Q: The target is the transcription elongation factor GreB from Piscirickettsiaceae, and the design is a 74-residue minibinder.

Target sequence: MNYITQEGFYRLTEELSFLWKTKRPEIVRAISTAAAEGDRSENAEYIYRKKELRETDRKIRYLERHLKDINVVRDKPRQRDKVFFGAYVLLEDEDGQQKQYRIVGGIEARGEENEISVKSPVAQALIGKLLDQDVEVLLPDNRKIHYTILDIKY

Starting design: GDEDEDKAMAKLLQAIFKNAIKQLANADTSQGKAYVKQHTLEFKAHMEIFKDYFDKKQWAELMTEVDAVLKKYQ

A model of the two together, with the target as the first chain:
């Protein structure tokens, strides 16, 4: 029961291709070059590039593992005044500060784009709530945040 | 070589794409048949980006599966 937006699915399958076809071969070539030269700076480059290869392979396996069984959400809900997966939600806190989040799958979520995982405490508190509803979020550190839902977009 | 690397990636992508096609095949038509058809066409176009990973037989099989979905919702 893991979900991804259609945009996220396209982006991550393209990332998988990039890592495999472009990034990984580039790293492998850099390792071969460093190993052939045989001095101290090559040893540092060799060690760095081997670490980079391991991280790249870990990401490839992570994407494969999560994408092959993931549920791609393509549909926009008919009820637009209720928070579902994929919603853009405009929130106002107790201080009058406004934030917009998009509720997406954990694998695709980008913090710099104000995307939050559907499994996050904030998203879990918002799912199923209606436009203009007040929502209380219990954070992992036991702090409570109160939001009002100002707008919902799909 | 390059063919061996493409075979490994094709296996990964085949699992991913077959699962996505199955979801399209079982799609709810509450949004209308044209809606499902549009999304299937978009998915088919996305698959074309990865065509070169697959041998001709694998590719033909995937295209047969996605085209069956298009026929169902035509």
């Amino acid at each position: 029961m893991n979900y991804i937006t259609q945009e996220g699915f396209y982006r991550l399958t393209e990332e998988l291709s990039f890592l495999w076809k472009t990034k990984r071969p580039e790293i492998v070539r850099a390792i071969s070059t460093a190993a052939a030269e045989g001095d101290r700076s090559e040893n540092a480059e060799y060690i760095y590039r081997k670490k980079e290869l391991r991280e790249t392979d870990r990401k490839i396996r992570y994407l494969e593992r999560h994408l092959k069984d993931i549920n791609v959400v393509r549909d926009k809900p008919r009820q637009r005044d209720k928070v579902f997966f994929g919603a853009y939600v405009l929130l106002e806190d107790e201080d009058g500060q406004q934030k917009q989040y998009r509720i997406v799958g954990g694998i695709e979520a980008r913090g710099e784009e104000n995307e939050i995982s559907v499994k996050s405490p904030v998203a879990q508190a918002l799912i199923g709530k209606l436009l203009d509803q007040d929502v209380e979020v219990l954070l992992p550190d036991n702090r409570k945040i109160h939001y009002t839902i100002l707008d919902i977009k799909y | 070589g390059d063919e061996d690397e493409d075979k490994a990636m094709a296996k990964l992508l085949q699992a991913i794409f077959k699962n996505a096609i199955k979801q399209l095949a079982n799609a709810d038509t509450s949004q209308g048949k044209a809606y499902v058809k549009q999304h299937t066409l978009e998915f088919k176009a996305h698959m074309e980006i990865f065509k070169d990973y697959f041998d001709k037989k694998q590719w033909a099989e995937l295209m047969t599966e996605v085209d069956a979905v298009l026929k169902k919702y035509q």

How does the design sit on GreB?

A: Every structure and binding effect here is a computed prediction, however plausible, and none is measured. The binder lays two helices against the target. On helix 1, Met9 meets target Leu16 and Trp20, Ile16 rests against target Phe9, Leu67 and Lys68, and Asn19 and Gln23 hydrogen-bond to the target's backbone. On helix 2, His46, Phe50 and Tyr53 follow a target helix from Tyr10 to Lys21. Each variant is compared with the parent sequence, meaning the best design so far.

Q: What happens with the swaps A20L and L24F?

A: This variant is expected to be a much weaker binder. In the parent sequence, Ala20 and Leu24 of helix 1 touch target Phe9 and Arg74, respectively. The bulkier pair may crowd that surface, but the variant cannot be placed reliably, so this is an inference.

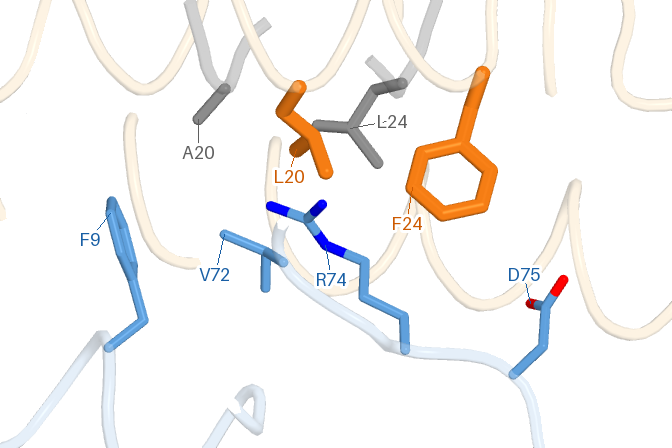
A20L and L24F overlaid on the parent's pose, with old side chains gray, new ones orange, and target Phe9, Val72, Arg74 and Asp75 blue. Only one of the repeated predictions is pictured each time, with dashes for its possible hydrogen bonds; the text counts only contacts that most of the models share.

Q: What about Q31Y with Y53E?

A: Predicted binding is about the same, and the parent sequence stays. In the binder's loop, Tyr31 trades a hydrogen bond to the backbone of target Lys76 for contact with target Arg78. On helix 2, Glu53 still reaches target Ser17 and Lys21, suggesting that a ring is optional there.

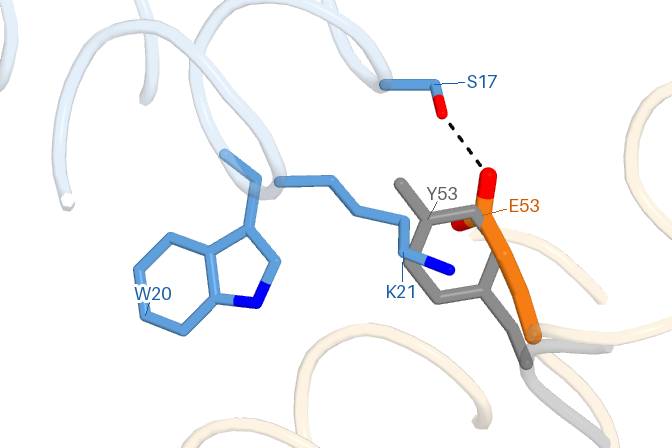
Y53E beside target Ser17, Trp20 and Lys21.

Q: And L13E with I16P?

A: A far weaker binder is expected, with no dependable pose. Binder Leu13 has no lasting target contact, but Ile16 lies against the hydrophobic patch at target Phe9 and Leu67. Proline lacks the backbone NH that a helix uses for hydrogen bonding, so it may distort helix 1, while Glu13 could also unsettle the binder's fold.

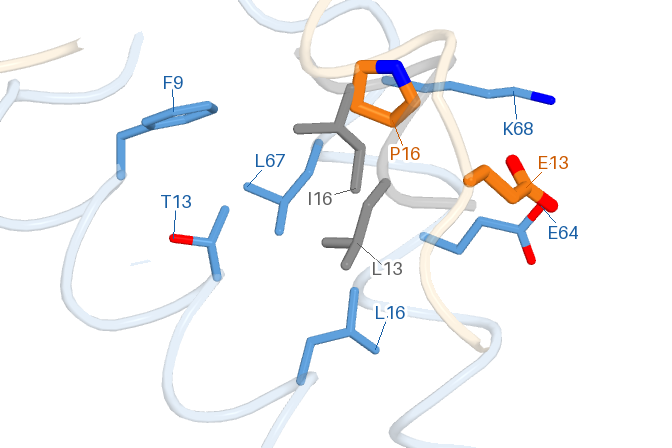
L13E and I16P overlaid on the parent's pose, near target Phe9, Leu16, Leu67 and Lys68.

Q: How do Y35F and D55S fare?

A: This variant is expected to be a stronger binder and becomes the parent sequence. On helix 2, Phe35 stays against target Asp75 but, lacking a hydroxyl, loses the hydrogen bond to the backbone of target Lys76. Binder loop position 55 has no steady partner either way, and binder Leu12 gains contact with target Leu16. These small shifts do not clearly explain the gain.

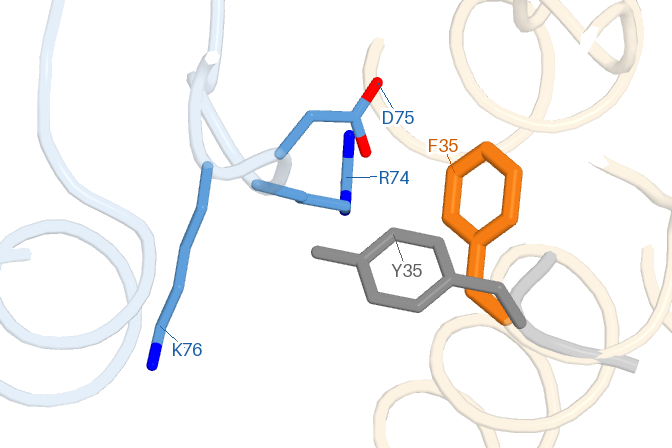
Y35F beside target Arg74, Asp75 and Lys76.

Q: What do L24S and F50D do?

A: They are expected to make a much weaker binder, and the variant finds no clear placement. Binder Leu24 normally leans on target Arg74, while Phe50 covers target Thr13, Glu14 and Ser17. Both swaps remove nonpolar surface, and the new aspartate might also repel target Glu14.

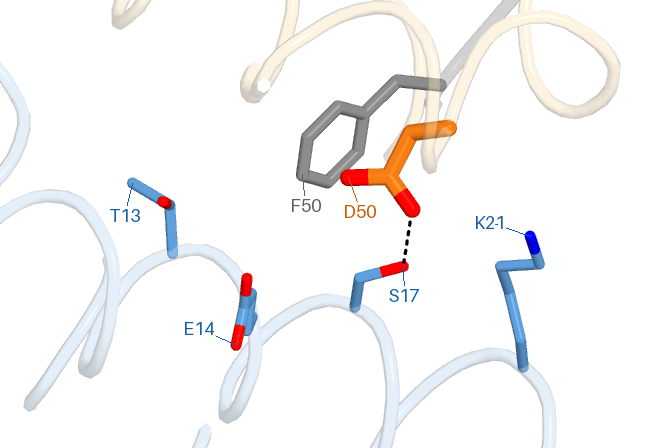
F50D with target Thr13, Glu14, Ser17 and Lys21.

Q: How about A15E and Q23Y, both on helix 1?

A: The expectation is a far weaker binder. Binder Ala15 only grazes target Lys68, whereas Gln23 hydrogen-bonds to Asn71 and the backbone of Val72 on a target strand. A rigid tyrosine probably cannot reproduce the bonds of that flexible amide, though the new pose is too uncertain to show it.

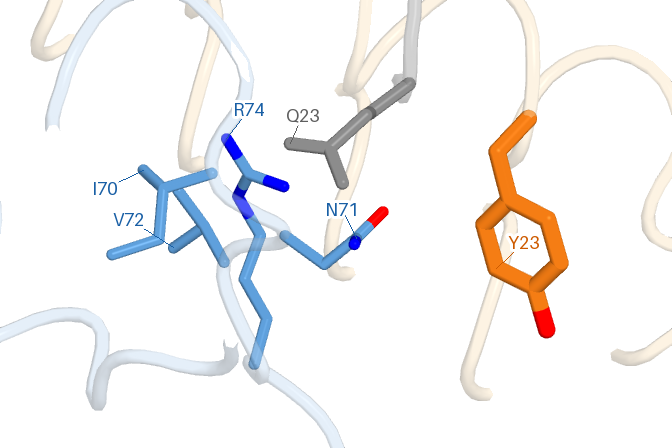
Q23Y overlaid on the parent's pose, by target Ile70, Asn71, Val72 and Arg74.

Q: What comes of N19D with H46M?

A: This too is expected to be a much weaker binder, without a trustworthy pose. In the parent sequence, Asn19 hydrogen-bonds to the backbone of target Ile70, and His46 bonds to target Thr13 while lying against Tyr10 and Glu14. Neither new side chain normally donates a hydrogen bond, which may account for the loss.

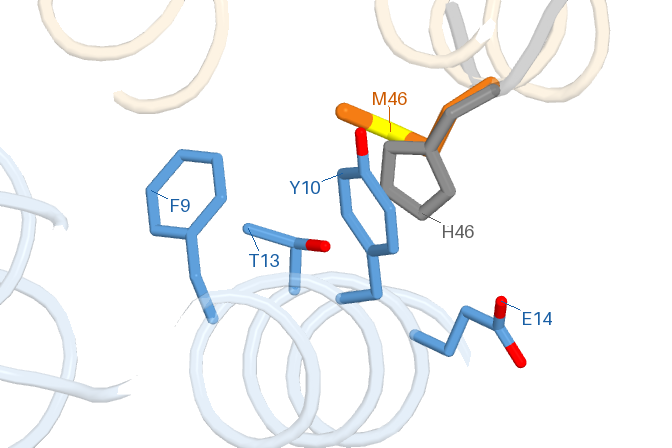
H46M overlaid on the parent's pose, among target Phe9, Tyr10, Thr13 and Glu14.

Q: And L12F with H46N?

A: A much weaker binder is predicted. On helix 1, Phe12 keeps leucine's contacts with target Leu16 and Glu64 and adds Lys68. On helix 2, Asn46 retains only target Tyr10, giving up Glu14 and the bond to Thr13. Binder Ala20 and Phe43 also come away from target Phe9, suggesting a poorer fit across the middle of the interface.

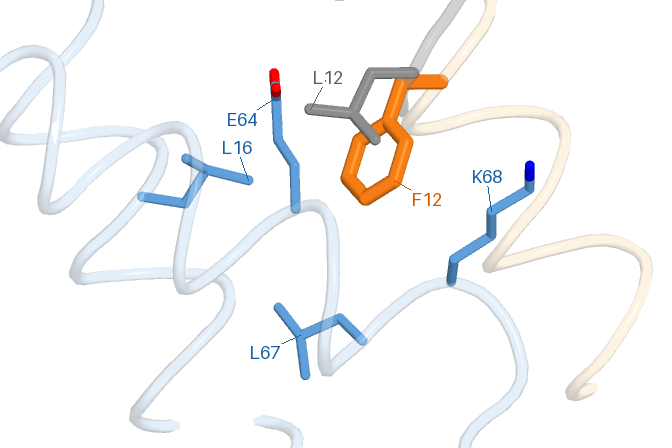
L12F beside target Leu16, Glu64, Leu67 and Lys68.

Q: What is the effect of M9I and Q23A?

A: The variant is expected to be a weaker binder. Binder Ile9 keeps target Trp20 but loses methionine's reach to Leu16. Binder Ala23 has no amide, so the hydrogen bonds to target Asn71 and Val72 disappear. Other helix 1 contacts shift as well, and either swap could be responsible.

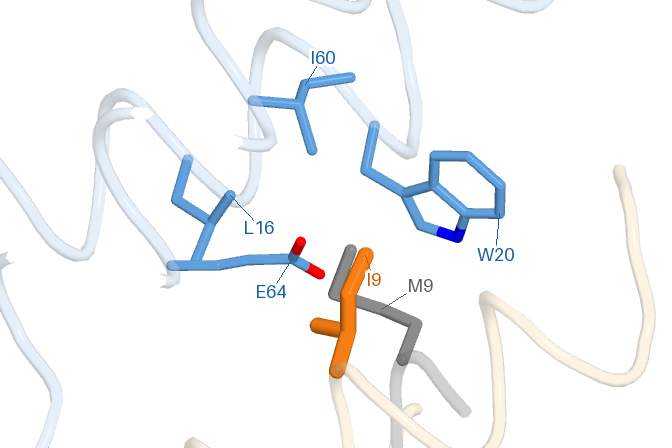
M9I near target Leu16, Trp20, Ile60 and Glu64.

Q: Where do I16D and F35K lead?

A: To what is expected to be a far weaker binder, with its placement unresolved. Binder Asp16 would put a charge where isoleucine covers target Phe9 and Leu67, and burying a charge is usually costly. Binder Lys35 could in principle pair with target Asp75, which phenylalanine touches, but nothing shows that it does.

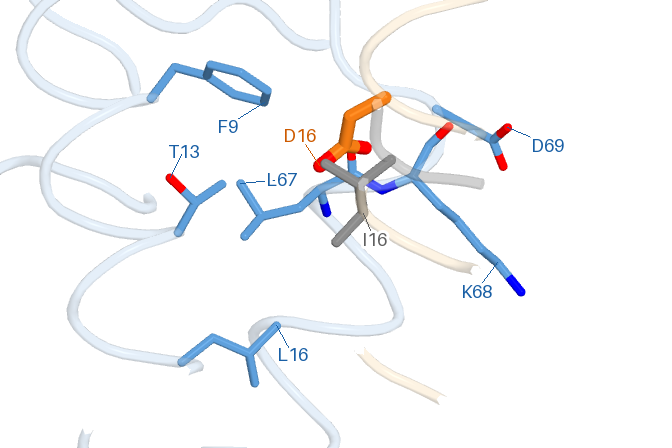
I16D overlaid on the parent's pose, facing target Phe9, Leu67, Lys68 and Asp69.

Q: What about L12H with L24D?

A: This pair is expected to give a much weaker binder, and the pose changes. Binder His12 leaves target Leu16, touches Arg61 and hydrogen-bonds to Glu64. Binder Asp24 loses leucine's contact with target Arg74 despite the complementary charge. The two leucines may help hold helix 1 in register.

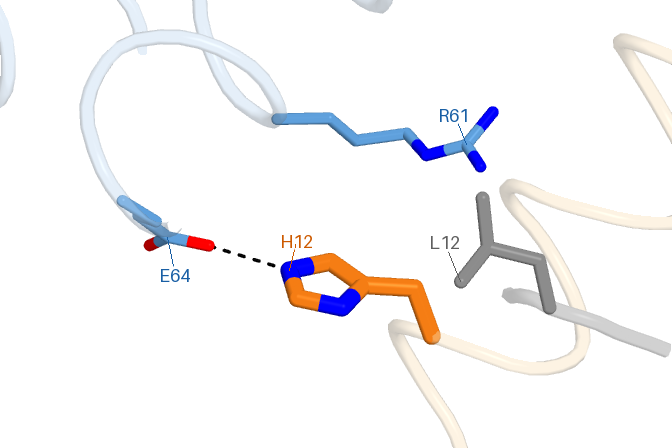
L12H near target Arg61 and Glu64, with the old binder overlaid on the new pose.

Q: How do A20Q and Y53W turn out?

A: A stronger binder is expected, and both swaps enter the parent sequence. Binder Gln20 keeps alanine's contact with target Phe9, adds Val72, and hydrogen-bonds to Arg74 and the backbone of Ile70. That suits a side chain with a nonpolar stem and a polar tip. Binder Trp53 keeps target Ser17 and Lys21, and its broader ring reaches Trp20. Elsewhere, binder Glu5 gains a salt bridge to target Arg24, while binder Asn19 loses its bond to target Ile70.

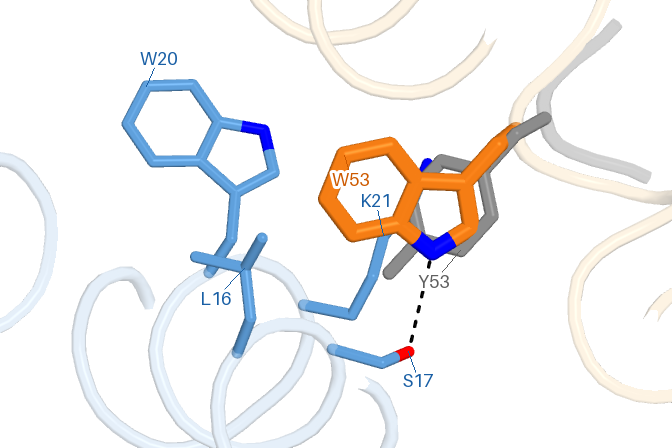
Y53W beside target Leu16, Ser17, Trp20 and Lys21.

Q: What follows from D28E and H39E?

A: The variant is expected to be a comparable binder and is not carried forward. On helix 2, Glu39 does what histidine does, bonding to target Gln6 and resting on Arg74. In the loop, Glu28 now brushes target Asp75, and binder residues 29 to 31 gain hydrogen bonds to it. Such bonds may offer little over bonds to water.

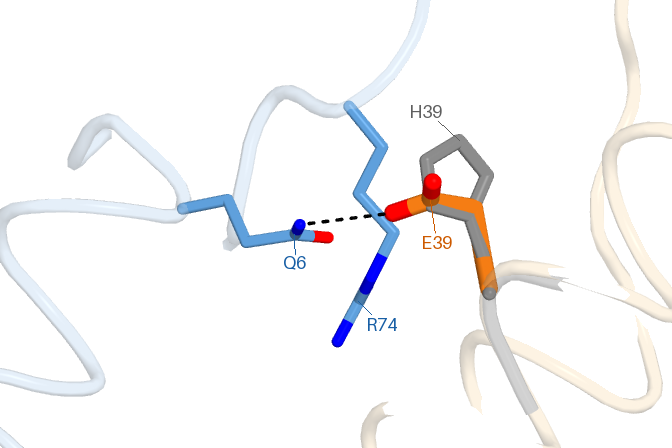
H39E with target Gln6 and Arg74.

Q: And D6E with F50V?

A: Expect a much weaker binder. Binder Val50 only skims target Ser17, where phenylalanine spans Thr13, Glu14 and Ser17, so being hydrophobic may not be enough without the size. However, binder Glu6 also loses aspartate's hydrogen bond to target Trp20, and the salt bridge to target Arg24 goes, so the cause may be shared.

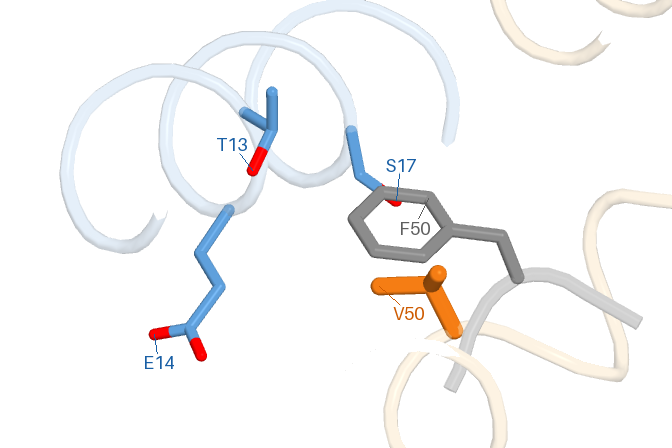
F50V beside target Thr13, Glu14 and Ser17.

Q: What do F35Y and K37R change?

A: Little in predicted strength, so the parent sequence stands. Neither helix 2 position holds a steady target contact in this background, before or after. The tolerance for tyrosine cautions against crediting the earlier gain to binder Phe35 alone.

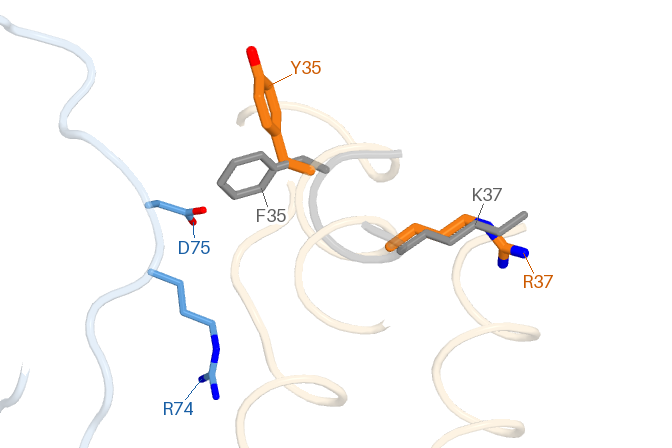
F35Y and K37R with target Arg74 and Asp75.

Q: How about W53Y with S55D?

A: It is expected to be about as strong a binder, and the parent sequence keeps Trp53 and Ser55. Binder Tyr53 gives up target Trp20 but regains a hydrogen bond to the backbone of Ser17, while binder position 55 still has no steady partner. This hints that A20Q matters more than Y53W in their joint gain, though neither is tested alone.

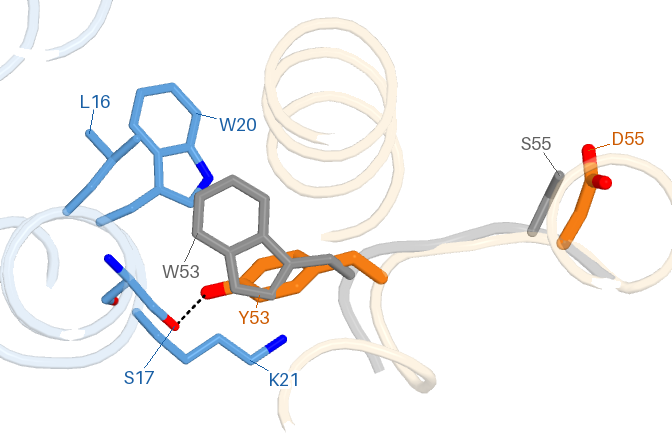
W53Y and S55D with target Leu16, Ser17, Trp20 and Lys21.

Q: What happens with S30L and I49E?

A: Neither a stronger nor a weaker binder is expected, and neither swap is kept. In the binder's loop, Leu30 loses serine's hydrogen bond to target Arg78. On helix 2, Glu49 brings a like charge near target Glu14, which isoleucine hardly reaches. Both positions appear tolerant, perhaps because they lie at the rim of the interface.

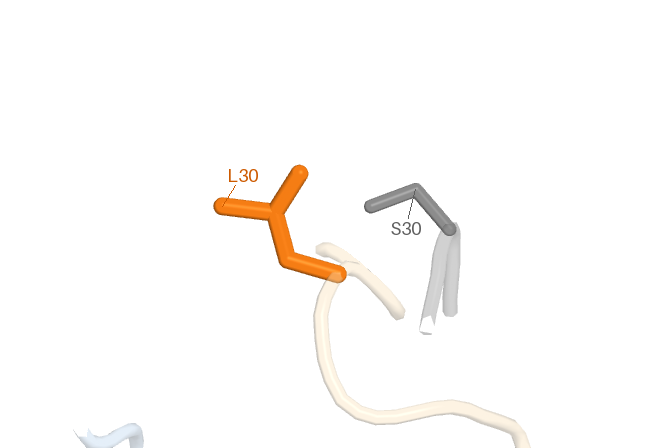
S30L with the old binder overlaid on the new pose and no target residue near enough to draw.

Q: And E5D with Q20D?

A: This variant is expected to be a far weaker binder, and its pose is uncertain. Binder Glu5 touches target Trp20 and pairs with Arg24, which a shorter side chain may not reach. At binder position 20, aspartate is shorter than glutamine, lacks its hydrogen-bond donor for the backbone of target Ile70, and would set a charge beside target Phe9. Any of these could contribute.

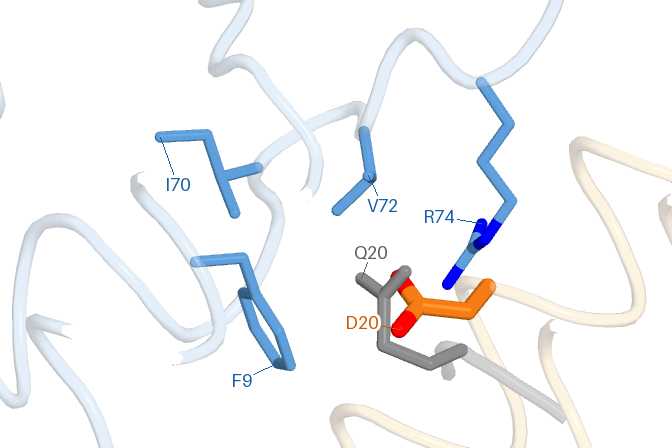
Q20D overlaid on the parent's pose, among target Phe9, Ile70, Val72 and Arg74.

Q: How do V36Q and I49K fare?

A: Together they are expected to make a stronger binder, which becomes the parent sequence. On helix 2, Gln36 hydrogen-bonds to target Asp75, where valine has no lasting contact, and Lys49 turns a glancing touch on target Glu14 into a salt bridge. Binder His39 also bonds to target Asp75, although binder Glu5 loses its bridge to target Arg24. Both swaps give an acidic residue a partner, so either may explain the gain.

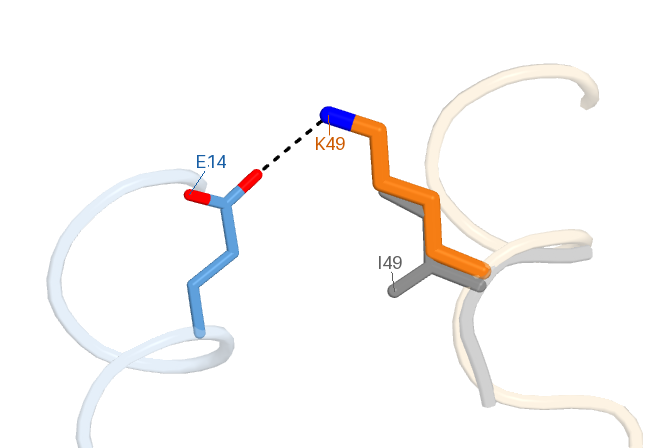
I49K beside target Glu14.

Q: Which design is best overall?

A: That variant, which is expected to be a much stronger binder than the start and has a confidently predicted interface. It carries A20Q, Y35F, V36Q, I49K, Y53W and D55S.

Final design: GDEDEDKAMAKLLQAIFKNQIKQLANADTSQGKAFQKQHTLEFKAHMEKFKDWFSKKQWAELMTEVDAVLKKYQ

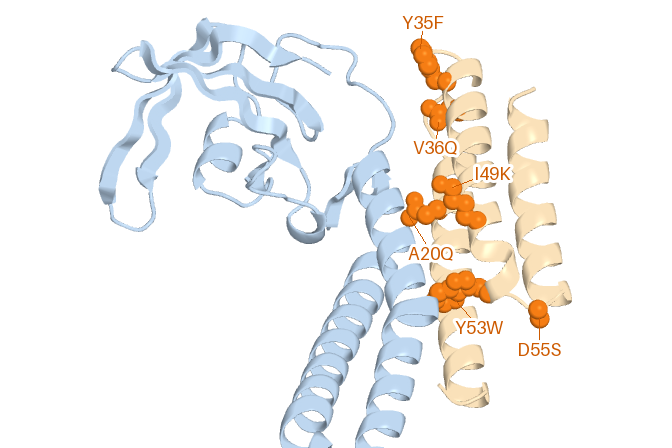
The whole final complex, with the target pale blue, the binder pale orange and side chains that differ from the start as orange spheres.

Q: What does this target want from a binder?

A: The swaps come in pairs, so each position's role is inferred. On helix 1, the predictions favor aliphatic side chains at Leu12, Ile16 and Leu24, facing target Glu64, the Phe9 and Leu67 patch, and Arg74, respectively. They also favor glutamines at binder positions 20 and 23, whose amides reach the target backbone at Ile70 and Val72.

On helix 2, they favor His46 bonded to target Thr13 and a broad ring at Phe50 lying along the same target helix. Binder Gln36 and Lys49 add partners for target Asp75 and Glu14. Binder position 53 accepts tyrosine, tryptophan or glutamate, and the loop between the helices is forgiving.

The predictions disfavor proline within helix 1, aspartate at binder positions 16, 20, 24 or 50, and bulkier hydrophobic residues at 20 and 24 together. They also argue against shrinking the binder's Phe50 or giving up the hydrogen bonds of its Gln23 and His46.